Nanobody swaps against a PadR domain-containing protein

The target was the transcription regulator PadR N-terminal domain-containing protein from Bacillota.

Target sequence: MNSTQMLKGILEGCLLAVISEEEVYGYEMTQKLELYGFNMVSEGSIYPLLIRMKKEGLVTTTTKSSESGPKRKYYSLTDKGKEQLESFIGIWKDISTSVNKLLEGK

Starting nanobody, numbered sequentially rather than by an antibody scheme: QWQLVESGGGLVQAGGSLRLSCTASGFTVSDAVDGWYRQTAGNEREWVAFIYDDGVIYYADSVKGRFTISRDNAKNTVYLQMNSLKPEDTAVYYCAAFSLAQMKDSWGQGTPVTVSS

The predicted pose of the binder on its target:
């Protein structure tokens, strides 16, 4: 696995986590990611991932109107998406613990 | 510095064809997710086609079967072949590239396409 594939998997896992908290649209996702320190992401950078995640059956969309704003496409997890999120959480917990232990004292 | 330069837009009659080009500098297009978006007056920018770093391609339903995205890695260029053009394809077309490894995106300046009836 090269670094591109690893970072792609991490960002996809983070998007699943953001979507799992509540129904969100693309702008809200970038704002939430920014709050966790992902200051380099934009709607343009996450939108290709969202298209792929939908094609893979991990997320589903609902179009909603706001009282005073445009219609927006909101994302939520499918059952497959929830399973993928749980898998990501477990794998990340194990990997991050091992990596942090290895890098301690460097 | 990442840069994208579009060309190939213009005026064409309905049923005609155009080929848009997007040449990248500062990065390799095959290492990014490359795509085309379009924007009509008074509307939000909408995606048209993506080609992913692993070669997977998706099209918006409105263009599927008429448009083809491709990459020429030797020229560091992404293409959008637009066939059977309709007046509703009239828009400013933007190319974009996204690197997940560097958490970075870049957008072209846009190239106008007008399809007359």
């Amino acid at each position: 696995m090269n670094s591109t594939q690893m970072l792609k998997g991490i960002l996809e896992g983070c998007l699943l986590a953001v979507i799992s908290e509540e129904e969100v649209y693309g702008y809200e996702m970038t704002q939430k990611l920014e709050l966790y320190g992902f200051n380099m992401v934009s709607e343009g950078s996450i939108y290709p991932l969202l298209i792929r995640m939908k094609k893979e059956g991990l997320v589903t969309t609902t179009t909603k109107s706001s009282e005073s704003g445009p219609k927006r496409k909101y994302y939520s997890l499918t059952d497959k998406g929830k399973e993928q999120l749980e898998s990501f959480i477990g794998i990340w917990k194990d990997i991050s613990t091992s990596v942090n232990k290895l890098l301690e004292g460097k | 510095q990442w840069q994208l330069v579009e060309s190939g837009g213009g005026l064409v009659q309905a049923g005609g064809s155009l080929r848009l080009s997007c040449t990248a500098s500062g990065f390799t297009v095959s290492d990014a997710v490359d795509g085309w978006y379009r924007q009509t007056a008074g509307n939000e920018r909408e995606w048209v086609a993506f080609i992913y770093d692993d070669g997977v391609i998706y099209y918006a339903d409105s263009v599927k079967g008429r448009f083809t995205i491709s990459r020429d890695n030797a020229k560091n260029t992404v293409y959008l072949q637009m066939n059977s053009l309709k007046p509703e394809d009239t828009a400013v077309y933007y190319c974009a590239a996204f690197s997940l490894a560097q958490m970075k995106d870049s957008w072209g300046q846009g190239t106008p396409v007008t399809v007359s009836s």

Every structure and binding effect described here was computed, not measured.

Trial 1. Computationally, the binder carrying L100I bound comparably to its parent, the starting design. In CDR3, L100 had rested against target K8 and L49; isoleucine kept K8 and exchanged L49 for L7. One hydrophobic contact apparently replaced another, and the parent stayed.

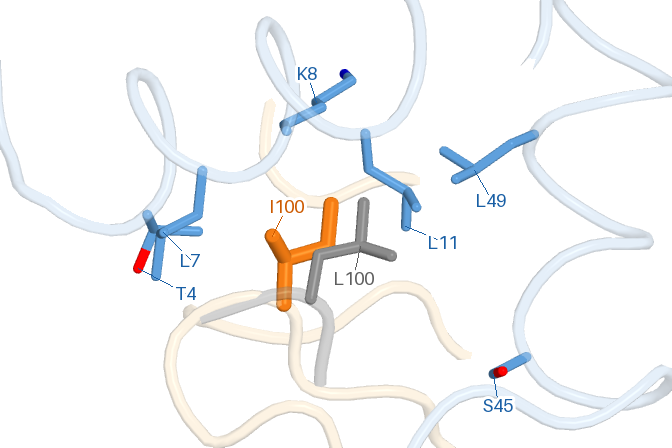
L100I near target L7, K8 and L49, with the old side chain gray, the new one orange and target residues blue. These views use one predicted model apiece and draw its polar contacts as dashes; the text counts only contacts that most of the models share.

Trial 2. The prediction for V33M/Y52D/D105H was strongly affinity-reducing. V33 in CDR1 and Y52 in CDR2 had both met target P48, while D105 in CDR3 only grazed the target. The variant could not be placed reliably. Putting a charge beside the proline may have hurt, but the swaps were not separated.

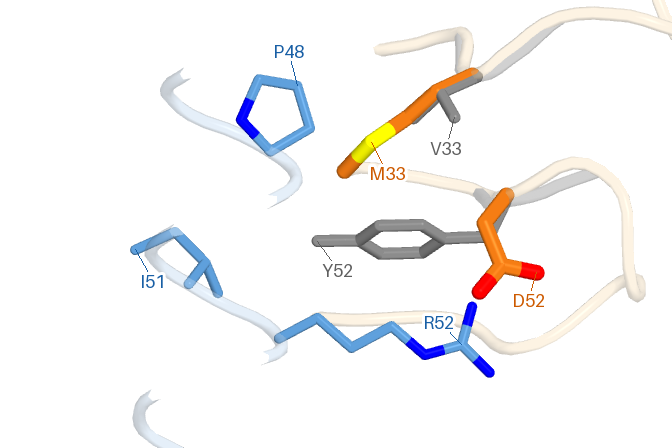
Y52D and V33M, overlaid on the parent's pose, near target P48, I51 and R52.

Trial 3. Scoring Y58W suggested poorer binding to the target. The CDR2 tyrosine had lain against target R52 and K55; tryptophan kept both and reached I51 too. These contacts did not explain the decline.

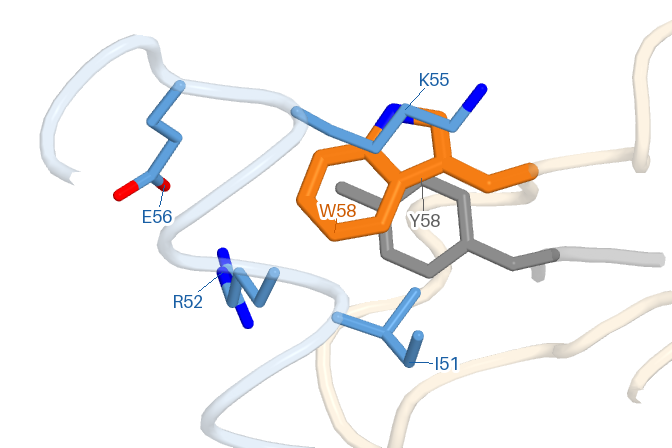
Y58W beside target I51, R52, K55 and E56.

Trial 4. In the model, the binder carrying D54S bound less favorably than the parent. D54 in CDR2 had formed a salt bridge with target R52, and the serine variant had no dependable placement. The charge pairing probably helped anchor this loop.

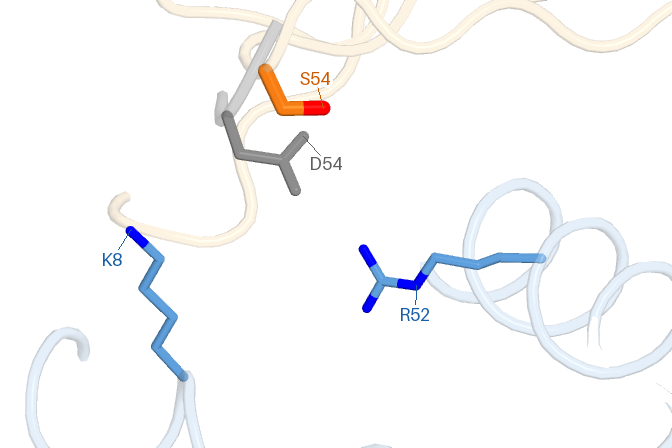
D54S with target K8 and R52.

Trial 5. F98T/A101S/D105T, all in CDR3, was predicted to enhance affinity. T98 kept the phenylalanine's contacts with target S45 and P48. Where A101 had touched target T4, S101 met Q5 and K8, with a backbone-to-backbone hydrogen bond to Q5. T105 hydrogen-bonded to target S45, which D105 had only brushed. Elsewhere, the binder's M103 backbone bonded to S45 and its Y52 to the backbone of target R52, while L100 left K8. Small hydroxyl side chains may suit this polar patch, though no swap could be credited alone. This variant became the parent.

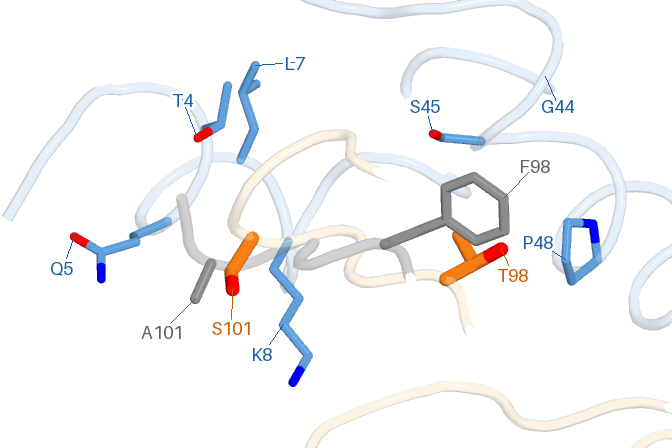
F98T and A101S near target Q5, K8, S45 and P48.

Trial 6. Scoring D31N/Y52N/S101G suggested much poorer binding, and no trustworthy complex emerged. D31 in CDR1 had lacked a steady partner, whereas Y52 had engaged target P48 and R52, and S101 target Q5 and K8. Losing the ring or loosening CDR3 with glycine could each have contributed.

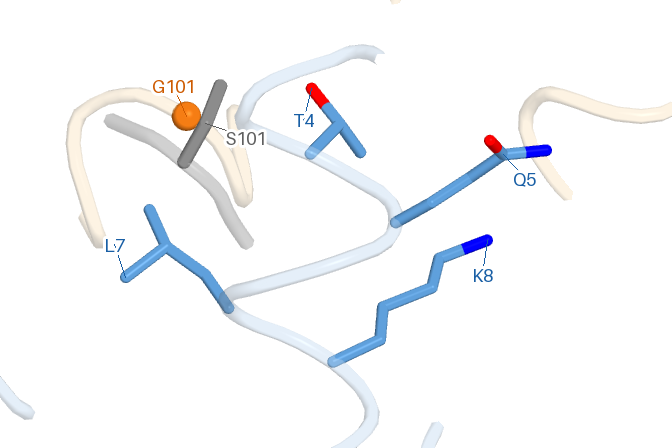
S101G near target T4, Q5, L7 and K8.

Trial 7. Computationally, the binder carrying Y52F bound more favorably than the parent. Removing the hydroxyl ended the hydrogen bonds to the backbone of target P48 and R52, but the ring still touched both and added L49. Binder Y58 gained a hydrogen bond to target R52 and contact with E56, L100 regained target K8, and S101 lost its backbone bond to Q5. A nonpolar ring seemed to suit the proline and leucine surface better. Y52F was carried forward into the new parent.

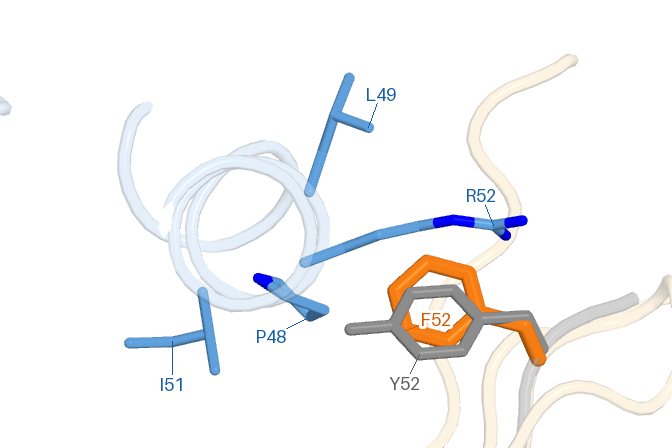
Y52F beside target P48, L49 and R52.

Trial 8. The computed effect of F52A/D53E/Y58N was a large loss of affinity, with no reliable binding geometry. In the parent's CDR2, F52 had covered target P48, L49 and R52, D53 had formed a salt bridge with K8, and Y58 had hydrogen-bonded to R52 and E56. Since glutamate kept the charge, removing two rings seemed the likelier cause.

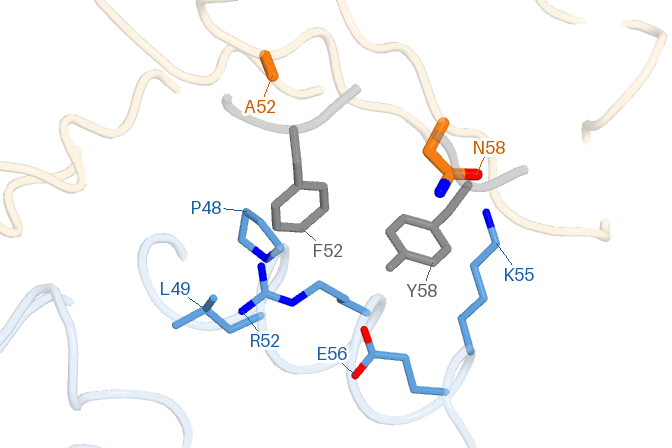
Y58N and F52A with target P48, L49, R52, K55 and E56.

Trial 9. Scoring T98D pointed to far weaker binding. Threonine had touched target S45; aspartate met P48 instead. The hydrogen bonds from binder Y58 to target R52 and from binder T105 to target S45 disappeared. A carboxylate beside proline probably paid for shedding water without gaining a positive partner.

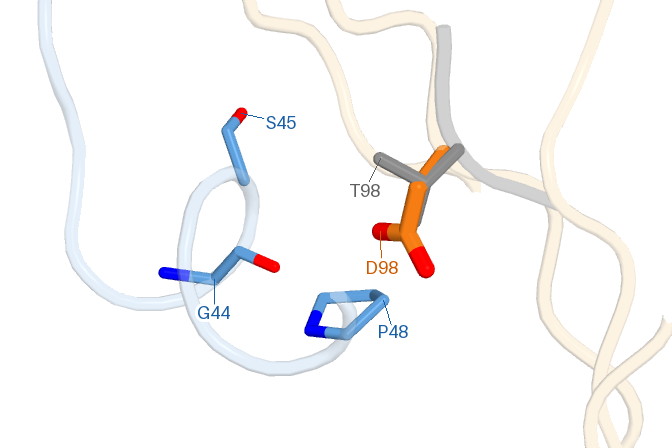
T98D near target G44, S45 and P48.

Trial 10. As modelled, the binder carrying F52S/T98F/M103L bound far less favorably than the parent. F52 had sat on the target's P48 patch, T98 on S45, and M103, in CDR3, on V41, S45 and I46. The new contacts were too uncertain to read. F98 had been accommodated in the starting design, so suspicion fell more on the other swaps, particularly the lost ring.

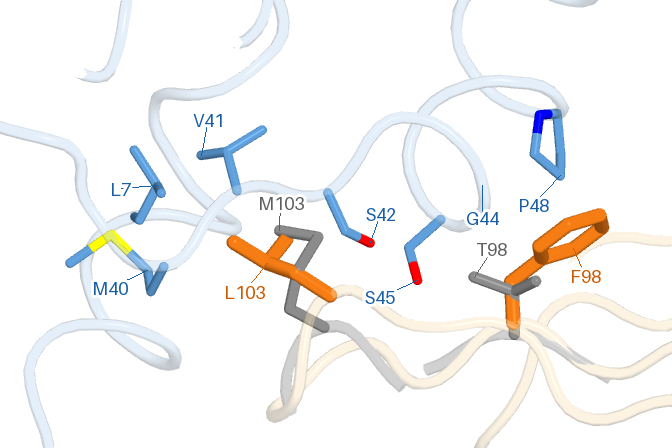
M103L and T98F, overlaid on the parent's pose, near target V41, S45 and P48.

Trial 11. L100D was predicted to reduce affinity sharply. Like leucine, aspartate touched target K8, but no salt bridge appeared. Binder F52, Y58 and S101 lost their packing against target L49, E56 and Q5, respectively, although M103 reached L11 and T105 bonded to the G44 backbone. Given the tolerance for isoleucine earlier, this position appeared to prefer an aliphatic side chain.

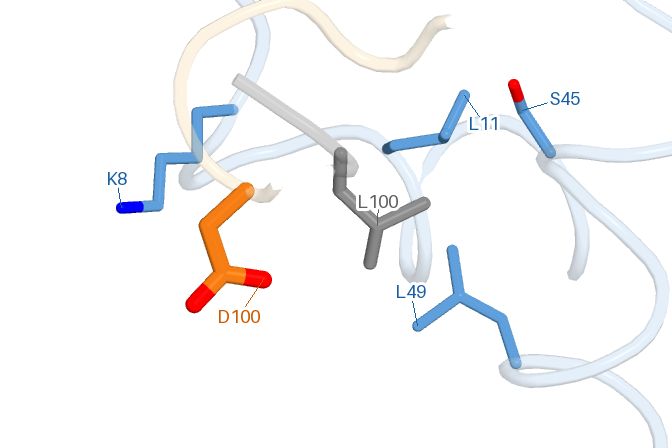
L100D with target K8, L11, S45 and L49.

Trial 12. Scoring F52M/D53N/D54G suggested much weaker binding, and the variant's position was unresolved. The swaps removed the ring over target P48 and the charges that had paired with target K8 and R52. The result agreed with D54S, but could not establish what binder D53 contributed alone.

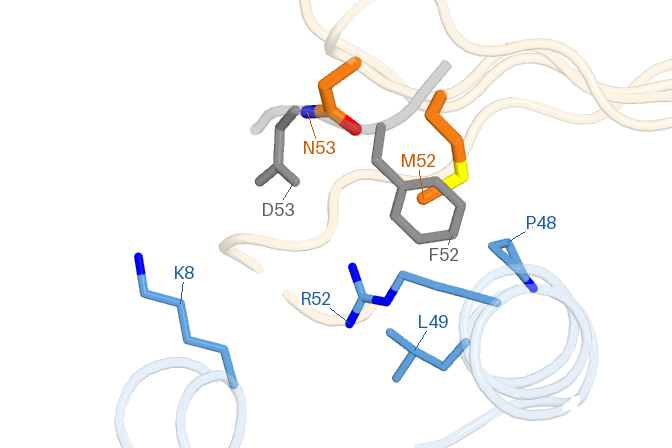
F52M and D53N near target K8, P48, L49 and R52.

Trial 13. Computationally, the binder carrying Q102N bound much less favorably than the parent. This CDR3 glutamine had only skimmed target T4, and asparagine skimmed T4 and M40. Binder M103 gained target L11, while F52 lost L49 and Y58 lost its hydrogen bond to R52. The local contacts did not explain so large a drop; the effect may have been indirect.

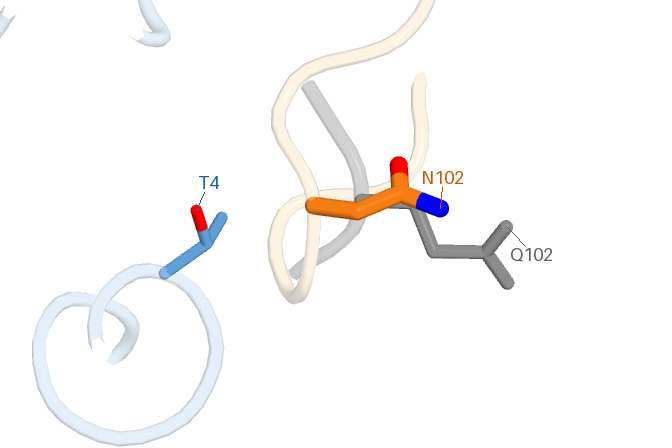
Q102N beside target T4.

Trial 14. On the current parent, the prediction for Y58W was strongly affinity-reducing. Tyrosine had lain along target R52, K55 and E56, hydrogen-bonding to R52 and E56; tryptophan gave no credible pose. The penalty exceeded that in trial 3, perhaps because there were now hydrogen bonds to lose.

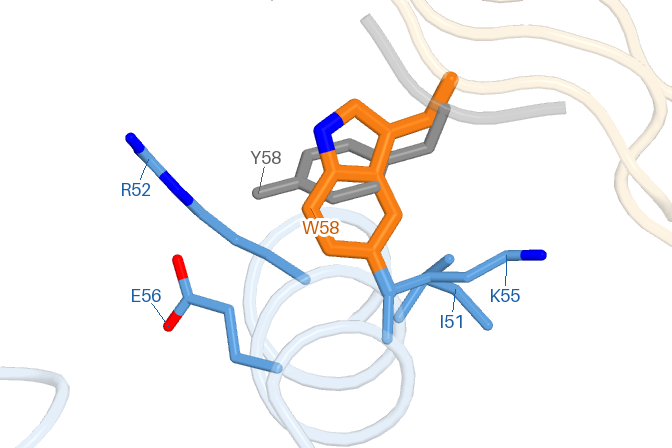
Y58W with target I51, R52, K55 and E56.

Trial 15. Scoring F50Y/M103F/T105I suggested poorer binding. In CDR2, Y50 kept target P48 and I51 but lost Y47, as did the binder's framework Y37. F103 kept target V41 and I46, left S45 and added L7, L11 and M40. I105 touched target G44 in place of threonine's hydrogen bond to S45. Nearby, binder T98 gained target P48, L100 moved from K8 to L11, and S101 left Q5. The added hydrophobic contact apparently did not repay the losses.

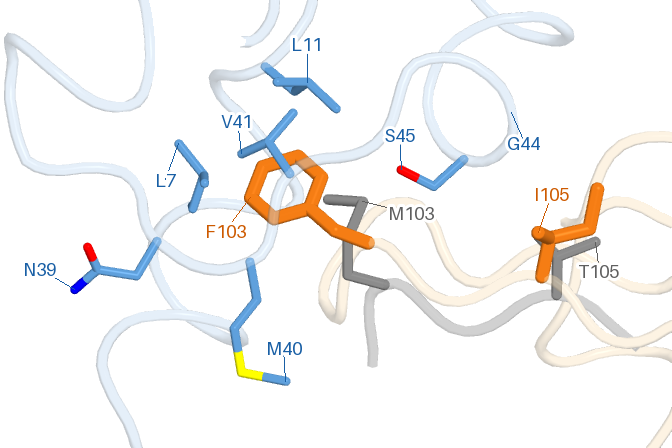
M103F and T105I near target L7, L11, M40, G44 and S45.

Trial 16. In the model, the binder carrying T98M bound less favorably than the parent. Like aspartate, methionine touched target P48 rather than S45, though at a smaller cost. Compact, neutral threonine seemed to fit this stretch of helix better than either.

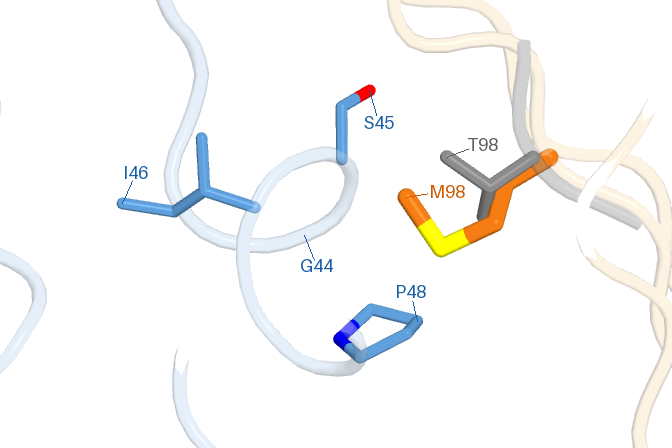
T98M beside target G44, S45, I46 and P48.

The best design came from trial 7. It carried Y52F/F98T/A101S/D105T and was predicted to bind far better than the start, with a confidently modelled interface.

Final sequence: QWQLVESGGGLVQAGGSLRLSCTASGFTVSDAVDGWYRQTAGNEREWVAFIFDDGVIYYADSVKGRFTISRDNAKNTVYLQMNSLKPEDTAVYYCAATSLSQMKTSWGQGTPVTVSS

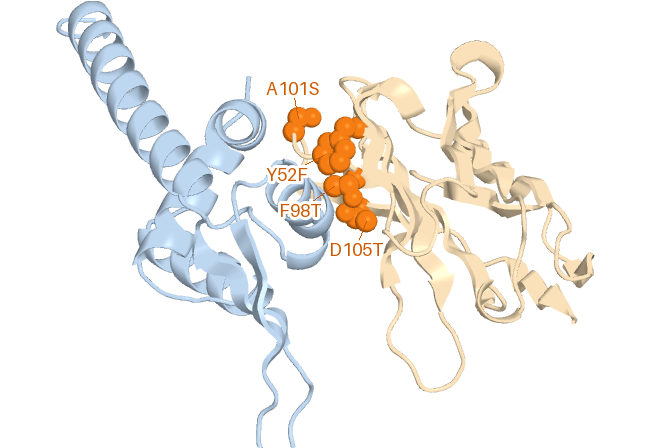
The final complex, with the target pale blue, the binder pale orange and the side chains of Y52F/F98T/A101S/D105T as orange spheres.

The predictions favored a largely aromatic cover over the target helix bearing Y47, P48, L49 and I51, supplied by binder V33, Y37, W47, F50 and F52. At binder position 52, phenylalanine beat tyrosine, while position 58 preferred tyrosine, bonded to target R52 and E56, over tryptophan. Around this core, binder D53, D54 and framework D61 paired with target K8, R52 and K55, respectively, though only D54 was tested alone.

In CDR3, the predictions favored threonine at 98, leucine or isoleucine at 100, and glutamine at 102. S101 against target Q5, and M103 and T105 against target S45, were supported only by combined swaps. They argued against aspartate at binder 98 or 100, methionine at 98, shortening Q102 and removing the charge at 54. Every variant without a ring at binder 52 also fared far worse in the predictions, although each carried other swaps.